# Side-chain swaps in a nanobody against an MMB_0454 family protein

## The starting design

The target is an MMB_0454 family protein from Mycoplasmatota, possibly a single domain of it. The binder is a nanobody, numbered sequentially along its chain. All structures and outcomes here come from computation, not from an assay.

Target: MYYIVRNHSANQAYGVHVNVFKQQIDHLLSKYEYLEVEGSSDVQVTENNNNVKVKVTFRINGNHNVSSVVKELYNGIENIVKLLITSKPENIQLNILN

Starting nanobody: QVQLQESGGGLVQAGGSLRLSCAGSGRTSSLGPMAWFRQAPGKEREFVSSIDKSGTLIVYRDSVKGRFTIARDNAANAVYLQMNSLKPEDTAVYYCAALDYDDWEIYWGQGTQVTVSS

The predicted pose of the binder on its target:
């Protein structure tokens, strides 16, 4: 079980369970039937507990514009994280397998 | 595509209550999580509470836990924030936000002022 403690000031904190991020990211991925996702999204809390790193590994089945898919996934993951912790994720890694 | 309109703000004495409403209009069938944020003068916007589409994943900032309750009415495309035991530090403009599953963009309302006097 992982937490994020999002602290915009020294006197305020809240936690979002890492599974909340995973659930929303996996839902985003599920809208793309042509993506073959390896495992599930990998969401790791950063060392200072104020952000996340996101890694997703997948294949693109069929003939799709890879650049467009990457932009859509990047934007969606970024907005999921922004809604939950106000900041964009520290890192988004999209690993595309052949 | 999605428009959010907050209402219910106002002036209230410390210890009092307010109920904020946020109504969605436009393409609302694909709205995902909805949230409340607030911003006091000279401070950064801060998260207050969020609720997912199913109403089962609810998050509160620690300072409002037990005093504020978020609720959602999917039939009305609305989210609410019941604010009890209000304190002067709750004074802020409160913003509604939603993530739309159709385009994965965050939509923001224009905000409603909440002022808590001592």
């Amino acid at each position: 079980m992982y937490y994020i403690v999002r602290n915009h000031s020294a006197n305020q904190a809240y936690g979002v369970h890492v599974n909340v991020f995973k659930q929303q990211i996996d839902h985003l991925l599920s809208k793309y039937e042509y993506l073959e996702v390896e495992g599930s999204s990998d969401v790791q809390v950063t060392e200072n507990n104020n952000n996340v790193k996101v890694k997703v590994t997948f294949r693109i089945n069929g003939n799709h514009n890879v650049s467009s898919v990457v932009k859509e996934l990047y934007n969606g993951i970024e907005n999921i994280v922004k809604l939950l912790i106000t900041s964009k994720p520290e890192n988004i890694q999209l690993n595309i397998l052949n | 595509q999605v428009q959010l309109q907050e209402s219910g703000g106002g002036l209230v004495q410390a210890g009092g209550s307010l109920r904020l409403s946020c109504a969605g209009s436009g393409r609302t069938s694909s709205l995902g999580p909805m949230a409340w944020f607030r911003q006091a003068p000279g401070k950064e916007r801060e998260f207050v509470s969020s609720i997912d589409k199913s109403g089962t994943l609810i998050v509160y900032r620690d300072s409002v836990k037990g005093r504020f309750t978020i609720a959602r009415d999917n039939a009305a495309n609305a989210v609410y924030l019941q604010m009890n035991s209000l304190k002067p530090e709750d004074t802020a403009v409160y913003y509604c936000a939603a993530l739309d599953y159709d385009d994965w963009e965050i939509y923001w309302g224009q905000g409603t002022q909440v002022t808590v006097s001592s």

The nanobody's CDR3 lies against a helical surface spanning target Gln24 to Lys31 and Asn75 to Leu83. Binder Pro33, Ala35, Phe37 and Ile106 gather around target Leu83. Alongside, framework residues Phe47, Arg61 and Asp62 meet the target's loop and strand from Gln12 to Tyr14.

Each variant is made from the best design so far, the incumbent, and compared with it.

## CDR3 around target Asn79 and Leu83

The first variant combines A97Y and E105L. Binder Ala97 grazes target Leu83, and Glu105 hydrogen-bonds to target Asn75. Judged against the incumbent, the pair confers greatly diminished predicted binding, with no reliable pose. Crowding by tyrosine or loss of the hydrogen bond could each be responsible.

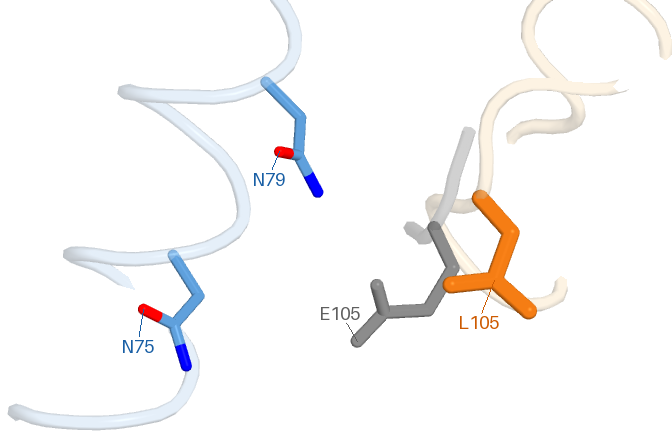
E105L is shown with target Asn75 and Asn79, with the old side chain gray, the new one orange and target residues blue. Here and below, any dashes link polar atoms that lie close in one sampled model; a bond that most other predictions lack is treated as absent in the text.

A97L changes only the alanine beside target Leu83. Relative to the incumbent, it sharply weakens the modelled association, and the binder's placement becomes uncertain. As with tyrosine, there is probably too little room for the larger side chain.

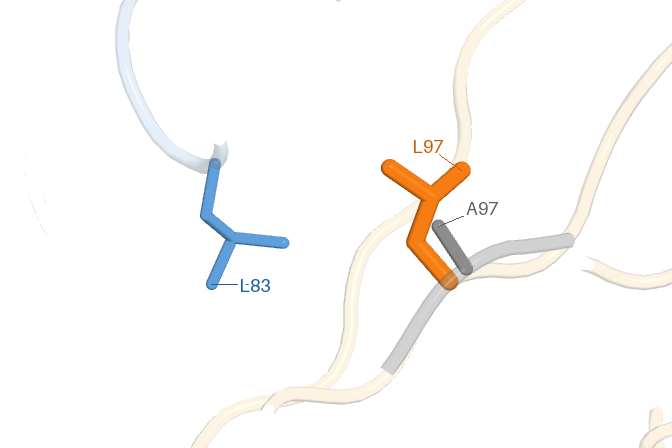
A97L is shown with target Leu83.

L99Y and I106L come together. Binder Leu99 rests on target Asn79 and Ile80, and Ile106 on target Asn79, Lys82 and Leu83. This variant is expected to bind far less tightly than the incumbent. No dependable complex emerges, and either the bulkier ring or the shifted branch could disturb the packing.

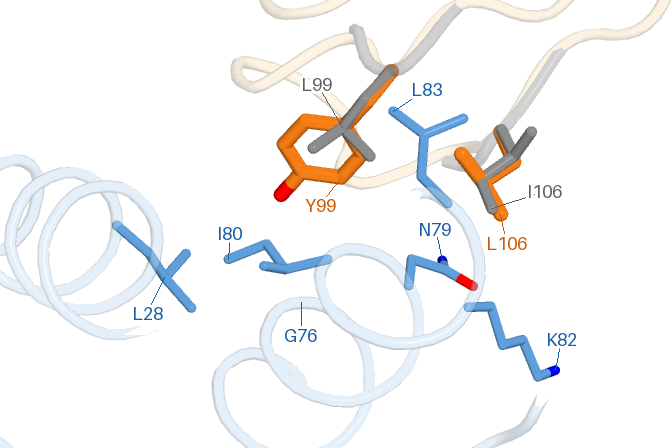
L99Y and I106L are overlaid on the earlier pose with target Leu28, Gly76, Asn79, Ile80, Lys82 and Leu83.

I106H alone replaces the isoleucine lying across target Asn79, Lys82 and Leu83. The predicted outcome for target engagement is a large loss, without a settled pose. A flat, polar ring likely fits this partly hydrophobic patch less well than a branched aliphatic side chain.

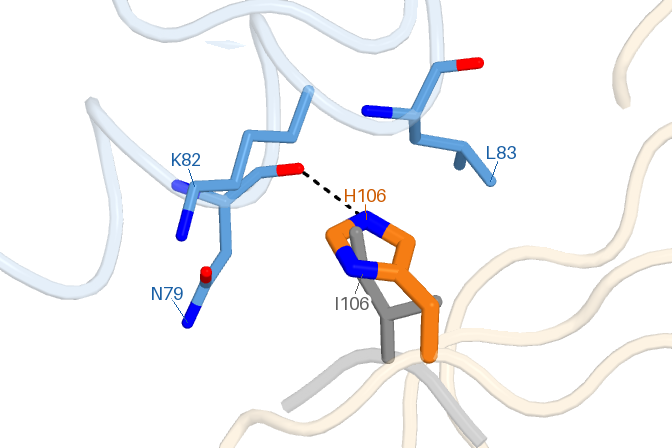
I106H is shown with target Asn79, Lys82 and Leu83.

## CDR1 and CDR3 along the target helices

Y101L replaces a binder tyrosine that hydrogen-bonds to target Gln24, leans on His27 and makes a backbone hydrogen bond with Lys31. The swap confers much poorer computed binding than the incumbent shows, and its contacts cannot be assigned. Leucine has neither the ring nor the hydroxyl, and both plausibly matter.

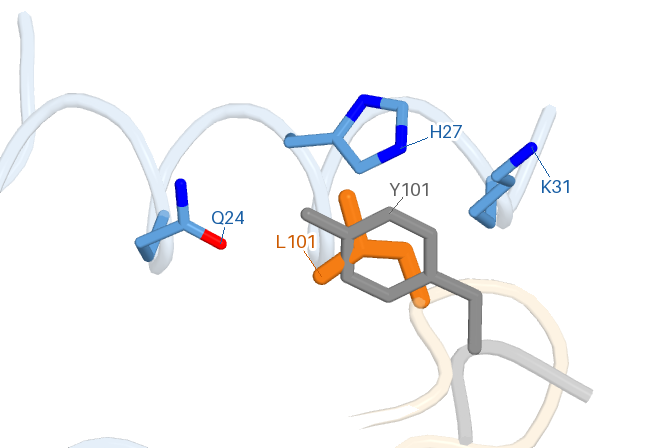
Y101L is shown with target Gln24, His27 and Lys31.

P33D alters a CDR1 proline that sits against target Leu83. It greatly weakens the predicted association, leaving the pose unresolved. Placing a charge against leucine is probably costly, and the loop may also miss proline's rigidity.

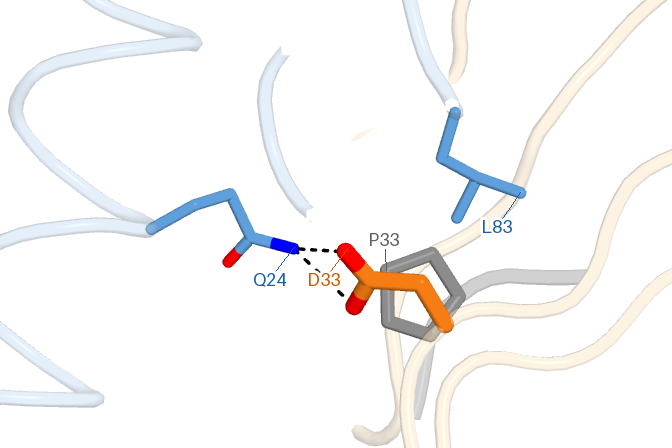
P33D is shown with target Gln24 and Leu83.

A35L is paired with Y101R. Binder Ala35 contacts target Leu83, while Tyr101 engages target Gln24, His27 and Lys31. By prediction, the variant should bind far less tightly than the incumbent, and it finds no clear placement. Crowding near Leu83 and removal of the tyrosine cannot be separated as causes.

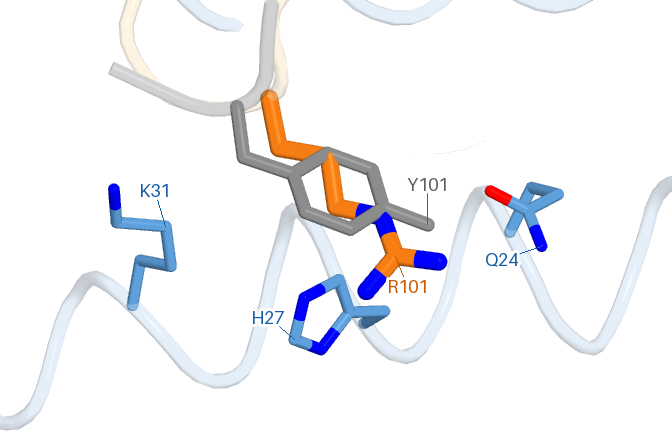
Y101R is overlaid on the earlier pose with target Gln24, His27 and Lys31.

Y101K changes the same tyrosine on its own. The computed outcome is a large loss of engagement, again with no trustworthy pose. A flexible lysine probably cannot reproduce the ring's packing on target His27, and it brings positive charge near target Lys31.

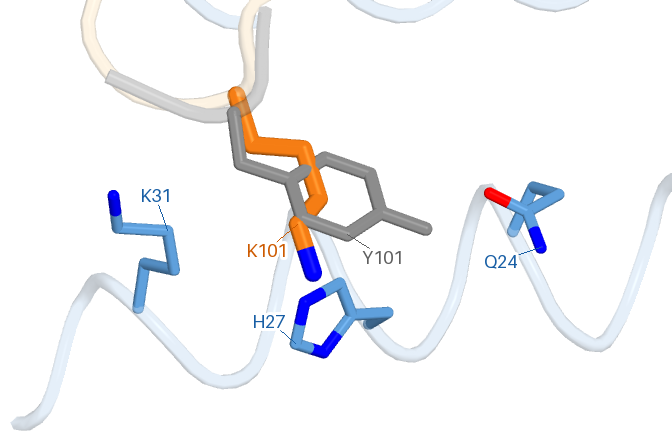
Y101K is shown with target Gln24, His27 and Lys31.

Y101F keeps the ring that meets target His27 and removes the hydroxyl. It confers diminished predicted binding, though the drop is smaller than with leucine or lysine. The pose is still uncertain. The ring alone seems insufficient, which points to a role for the hydrogen bond to target Gln24.

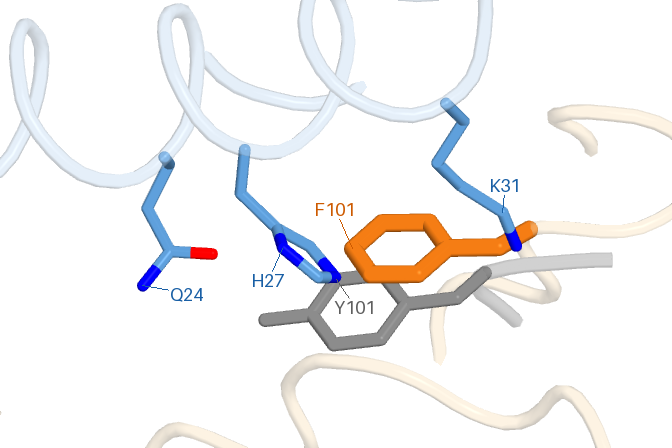
Y101F is shown with target Gln24, His27 and Lys31.

E105R reverses the charge of the binder residue bonded to target Asn75. Relative to the incumbent, it weakens the modelled association. Arg105 only brushes target Asn79, and binder Leu99 loses its own contact with that residue. The missing bond to Asn75 and the loosened packing likely account for the decline.

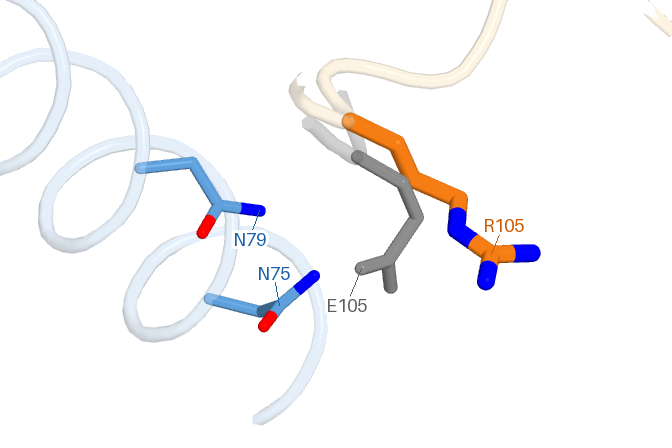
E105R is shown with target Asn75 and Asn79.

I106F substitutes an aromatic ring for the isoleucine on target Asn79, Lys82 and Leu83. The variant is predicted to bind far less tightly, and no convincing complex forms. Since histidine also fares poorly, the site appears to select for shape as well as hydrophobicity.

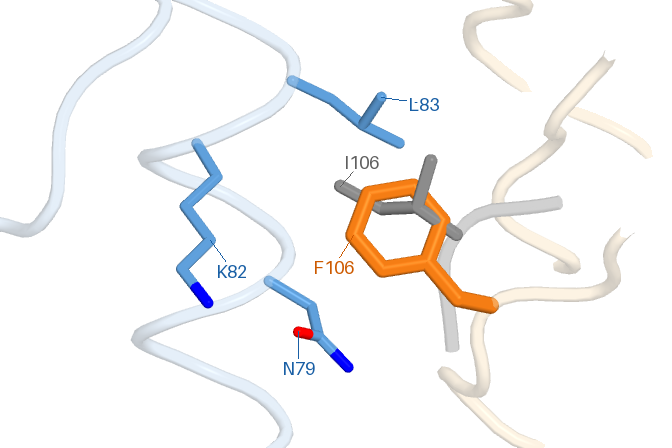
I106F is shown with target Asn79, Lys82 and Leu83.

Y101T puts a short, hydroxyl-bearing residue in place of the tyrosine at target Gln24 and His27. The predicted outcome is a loss, with the pose in doubt. Threonine probably lacks the reach to replace tyrosine, though the contacts do not explain why it costs less than leucine or lysine.

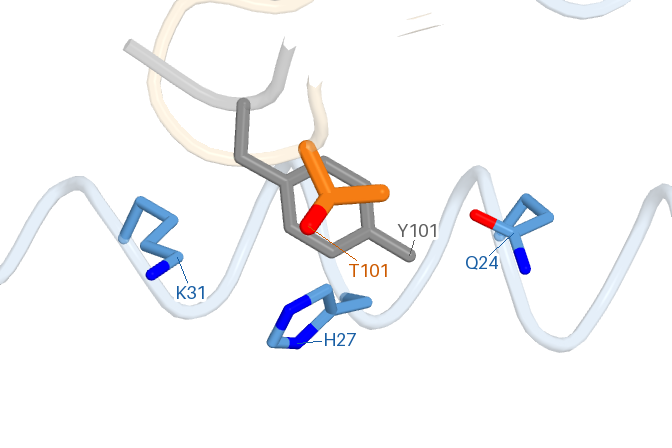
Y101T is shown with target Gln24, His27 and Lys31.

## CDR2 and the CDR3 contacts between the helices

L57D changes a CDR2 leucine that only skims target Gln23. Judged against the incumbent, it confers improved predicted binding and is carried forward. Asp57 skims Gln23 just as lightly, so the contacts do not explain the gain. A polar residue may simply suit this edge of the interface.

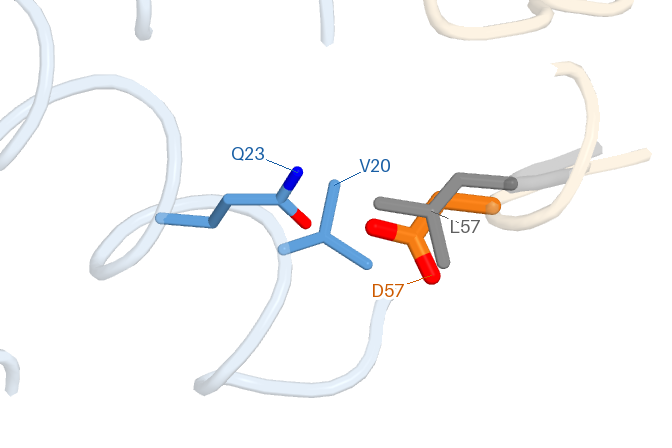
L57D is shown with target Val20 and Gln23.

W104N is made on the new incumbent, where binder Trp104 lies against target His27, Leu28 and Ile80 and makes a backbone hydrogen bond with Asn79. The swap greatly weakens the computed association and yields no reliable pose. In this background, asparagine apparently cannot make up for the lost hydrophobic surface.

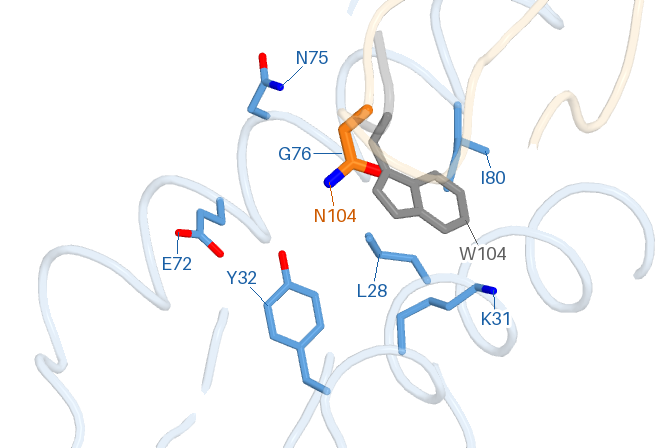
W104N is overlaid on the earlier pose with target Leu28, Lys31, Tyr32, Glu72, Asn75, Gly76 and Ile80.

V59L accompanies L99E. In the incumbent, binder Val59 contacts target Val16, and Leu99 contacts target Ile80. The variant is expected to bind far less tightly, and its placement is unresolved. A charge beside Ile80 is a plausible cause, but the longer side chain at position 59 may also contribute.

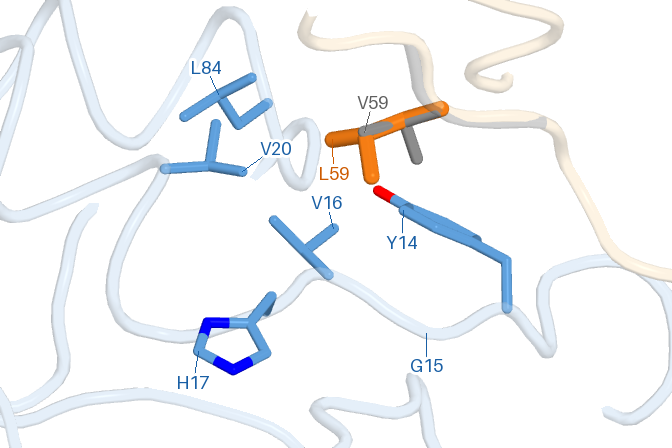
V59L is overlaid on the earlier pose with target Tyr14, Gly15, Val16, His17, Val20 and Leu84.

S29D and D52G are introduced together. Binder Ser29 has no consistent target contact, and Asp52 lightly touches target Gln24. The predicted outcome is an improvement, and both swaps join L57D in the incumbent. Neither new residue contacts the target steadily, so any effect is probably indirect, and neither can be credited alone.

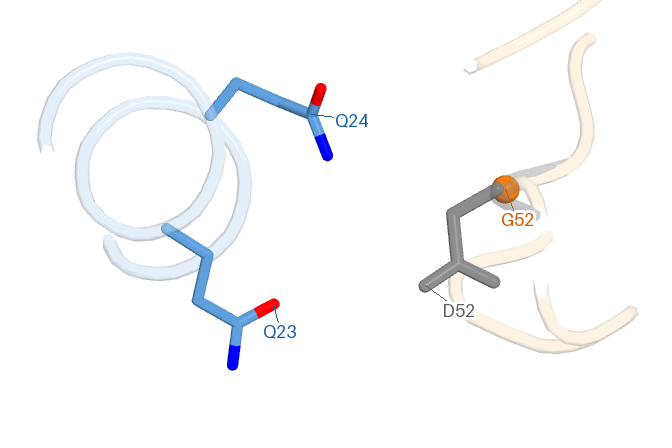
D52G is shown with target Gln23 and Gln24.

W104N is now made on this incumbent, whose tryptophan still meets target His27, Leu28, Asn79 and Ile80. Here it confers greatly improved predicted binding and is kept. Asn104 hydrogen-bonds to target Tyr32 and the backbone of Glu72, makes backbone hydrogen bonds with Asn75 and Asn79, and sits against Gly76.

The surrounding interface shifts as well. Binder Lys53 gains contact with target His27, Val59 reaches target Val20, and Tyr101 trades its hydrogen bond from target Gln24 to His27. Binder Pro33 leaves target Leu83. Only S29D and D52G distinguish this variant from the earlier W104N variant, so one or both likely permit the new fit, perhaps by freeing CDR2 to approach the helix.

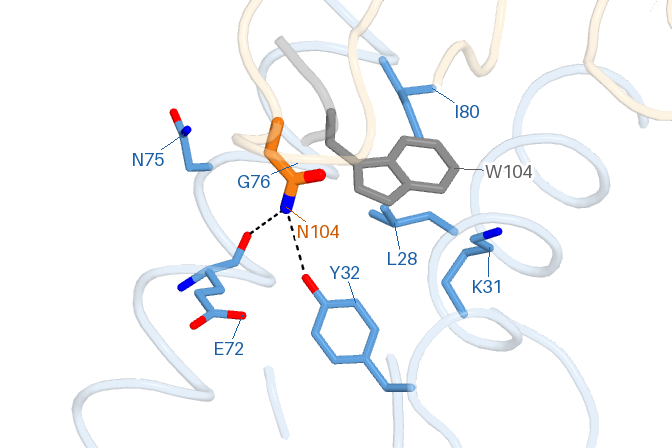
W104N is shown with target Leu28, Lys31, Tyr32, Glu72, Asn75, Gly76 and Ile80.

E105D shortens the binder side chain bonded to target Asn75 while keeping its charge. Relative to the incumbent, it sharply weakens the predicted association, and no dependable pose remains. Together with the arginine result, this suggests that the bond needs both glutamate's carboxylate and its length.

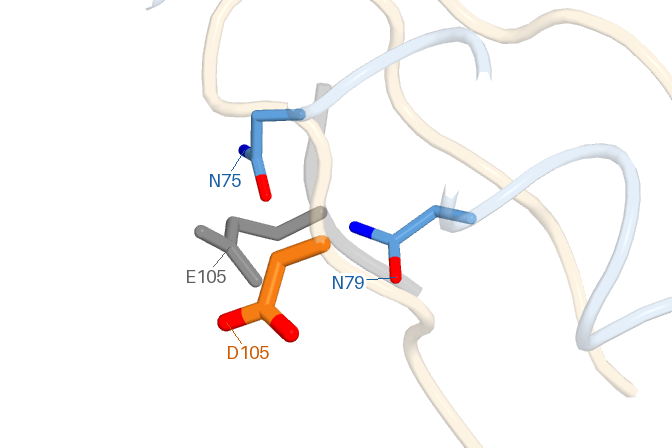
E105D is overlaid on the earlier pose with target Asn75 and Asn79.

## The resulting interface

The best design carries S29D, D52G, L57D and W104N. Its interface is modelled with confidence, and its predicted binding is far better than that of the start.

Final nanobody: QVQLQESGGGLVQAGGSLRLSCAGSGRTDSLGPMAWFRQAPGKEREFVSSIGKSGTDIVYRDSVKGRFTIARDNAANAVYLQMNSLKPEDTAVYYCAALDYDDNEIYWGQGTQVTVSS

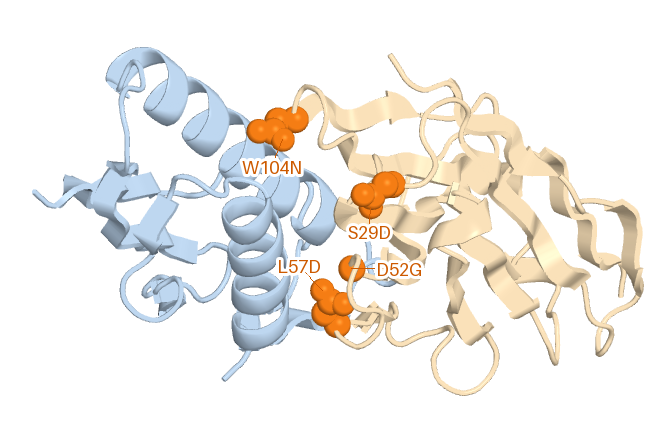
The whole final complex is shown with the target pale blue, the binder pale orange and the changed side chains as orange spheres.

## What the predictions favor

The predictions favor compact, nonpolar binder residues around target Asn79 and Leu83: isoleucine at 106 and alanine at 97, alongside the retained Ala35, Phe37 and Leu99. Rings at 106, added bulk at 97 and aspartate in place of Pro33 are disfavored. Swaps at 35, 59 and 99 appear only in pairs, so their individual tolerance is unknown.

Polar contacts from CDR3 appear to need exact geometry. Position 101 favors tyrosine, with its ring and hydroxyl at target His27, over every replacement tried. Position 105 favors glutamate at target Asn75 over arginine or the shorter aspartate. Asparagine at 104 suits the site formed by target Tyr32, Glu72, Asn75 and Asn79, but only with the S29D and D52G pair present. Without that pair, tryptophan is preferred.

At the edge near target Gln23, aspartate is favored over leucine at binder position 57. The framework contacts from Phe47, Arg61 and Asp62 to target Gln12 through Tyr14 persist from the starting design to the final one, though no swap tests them.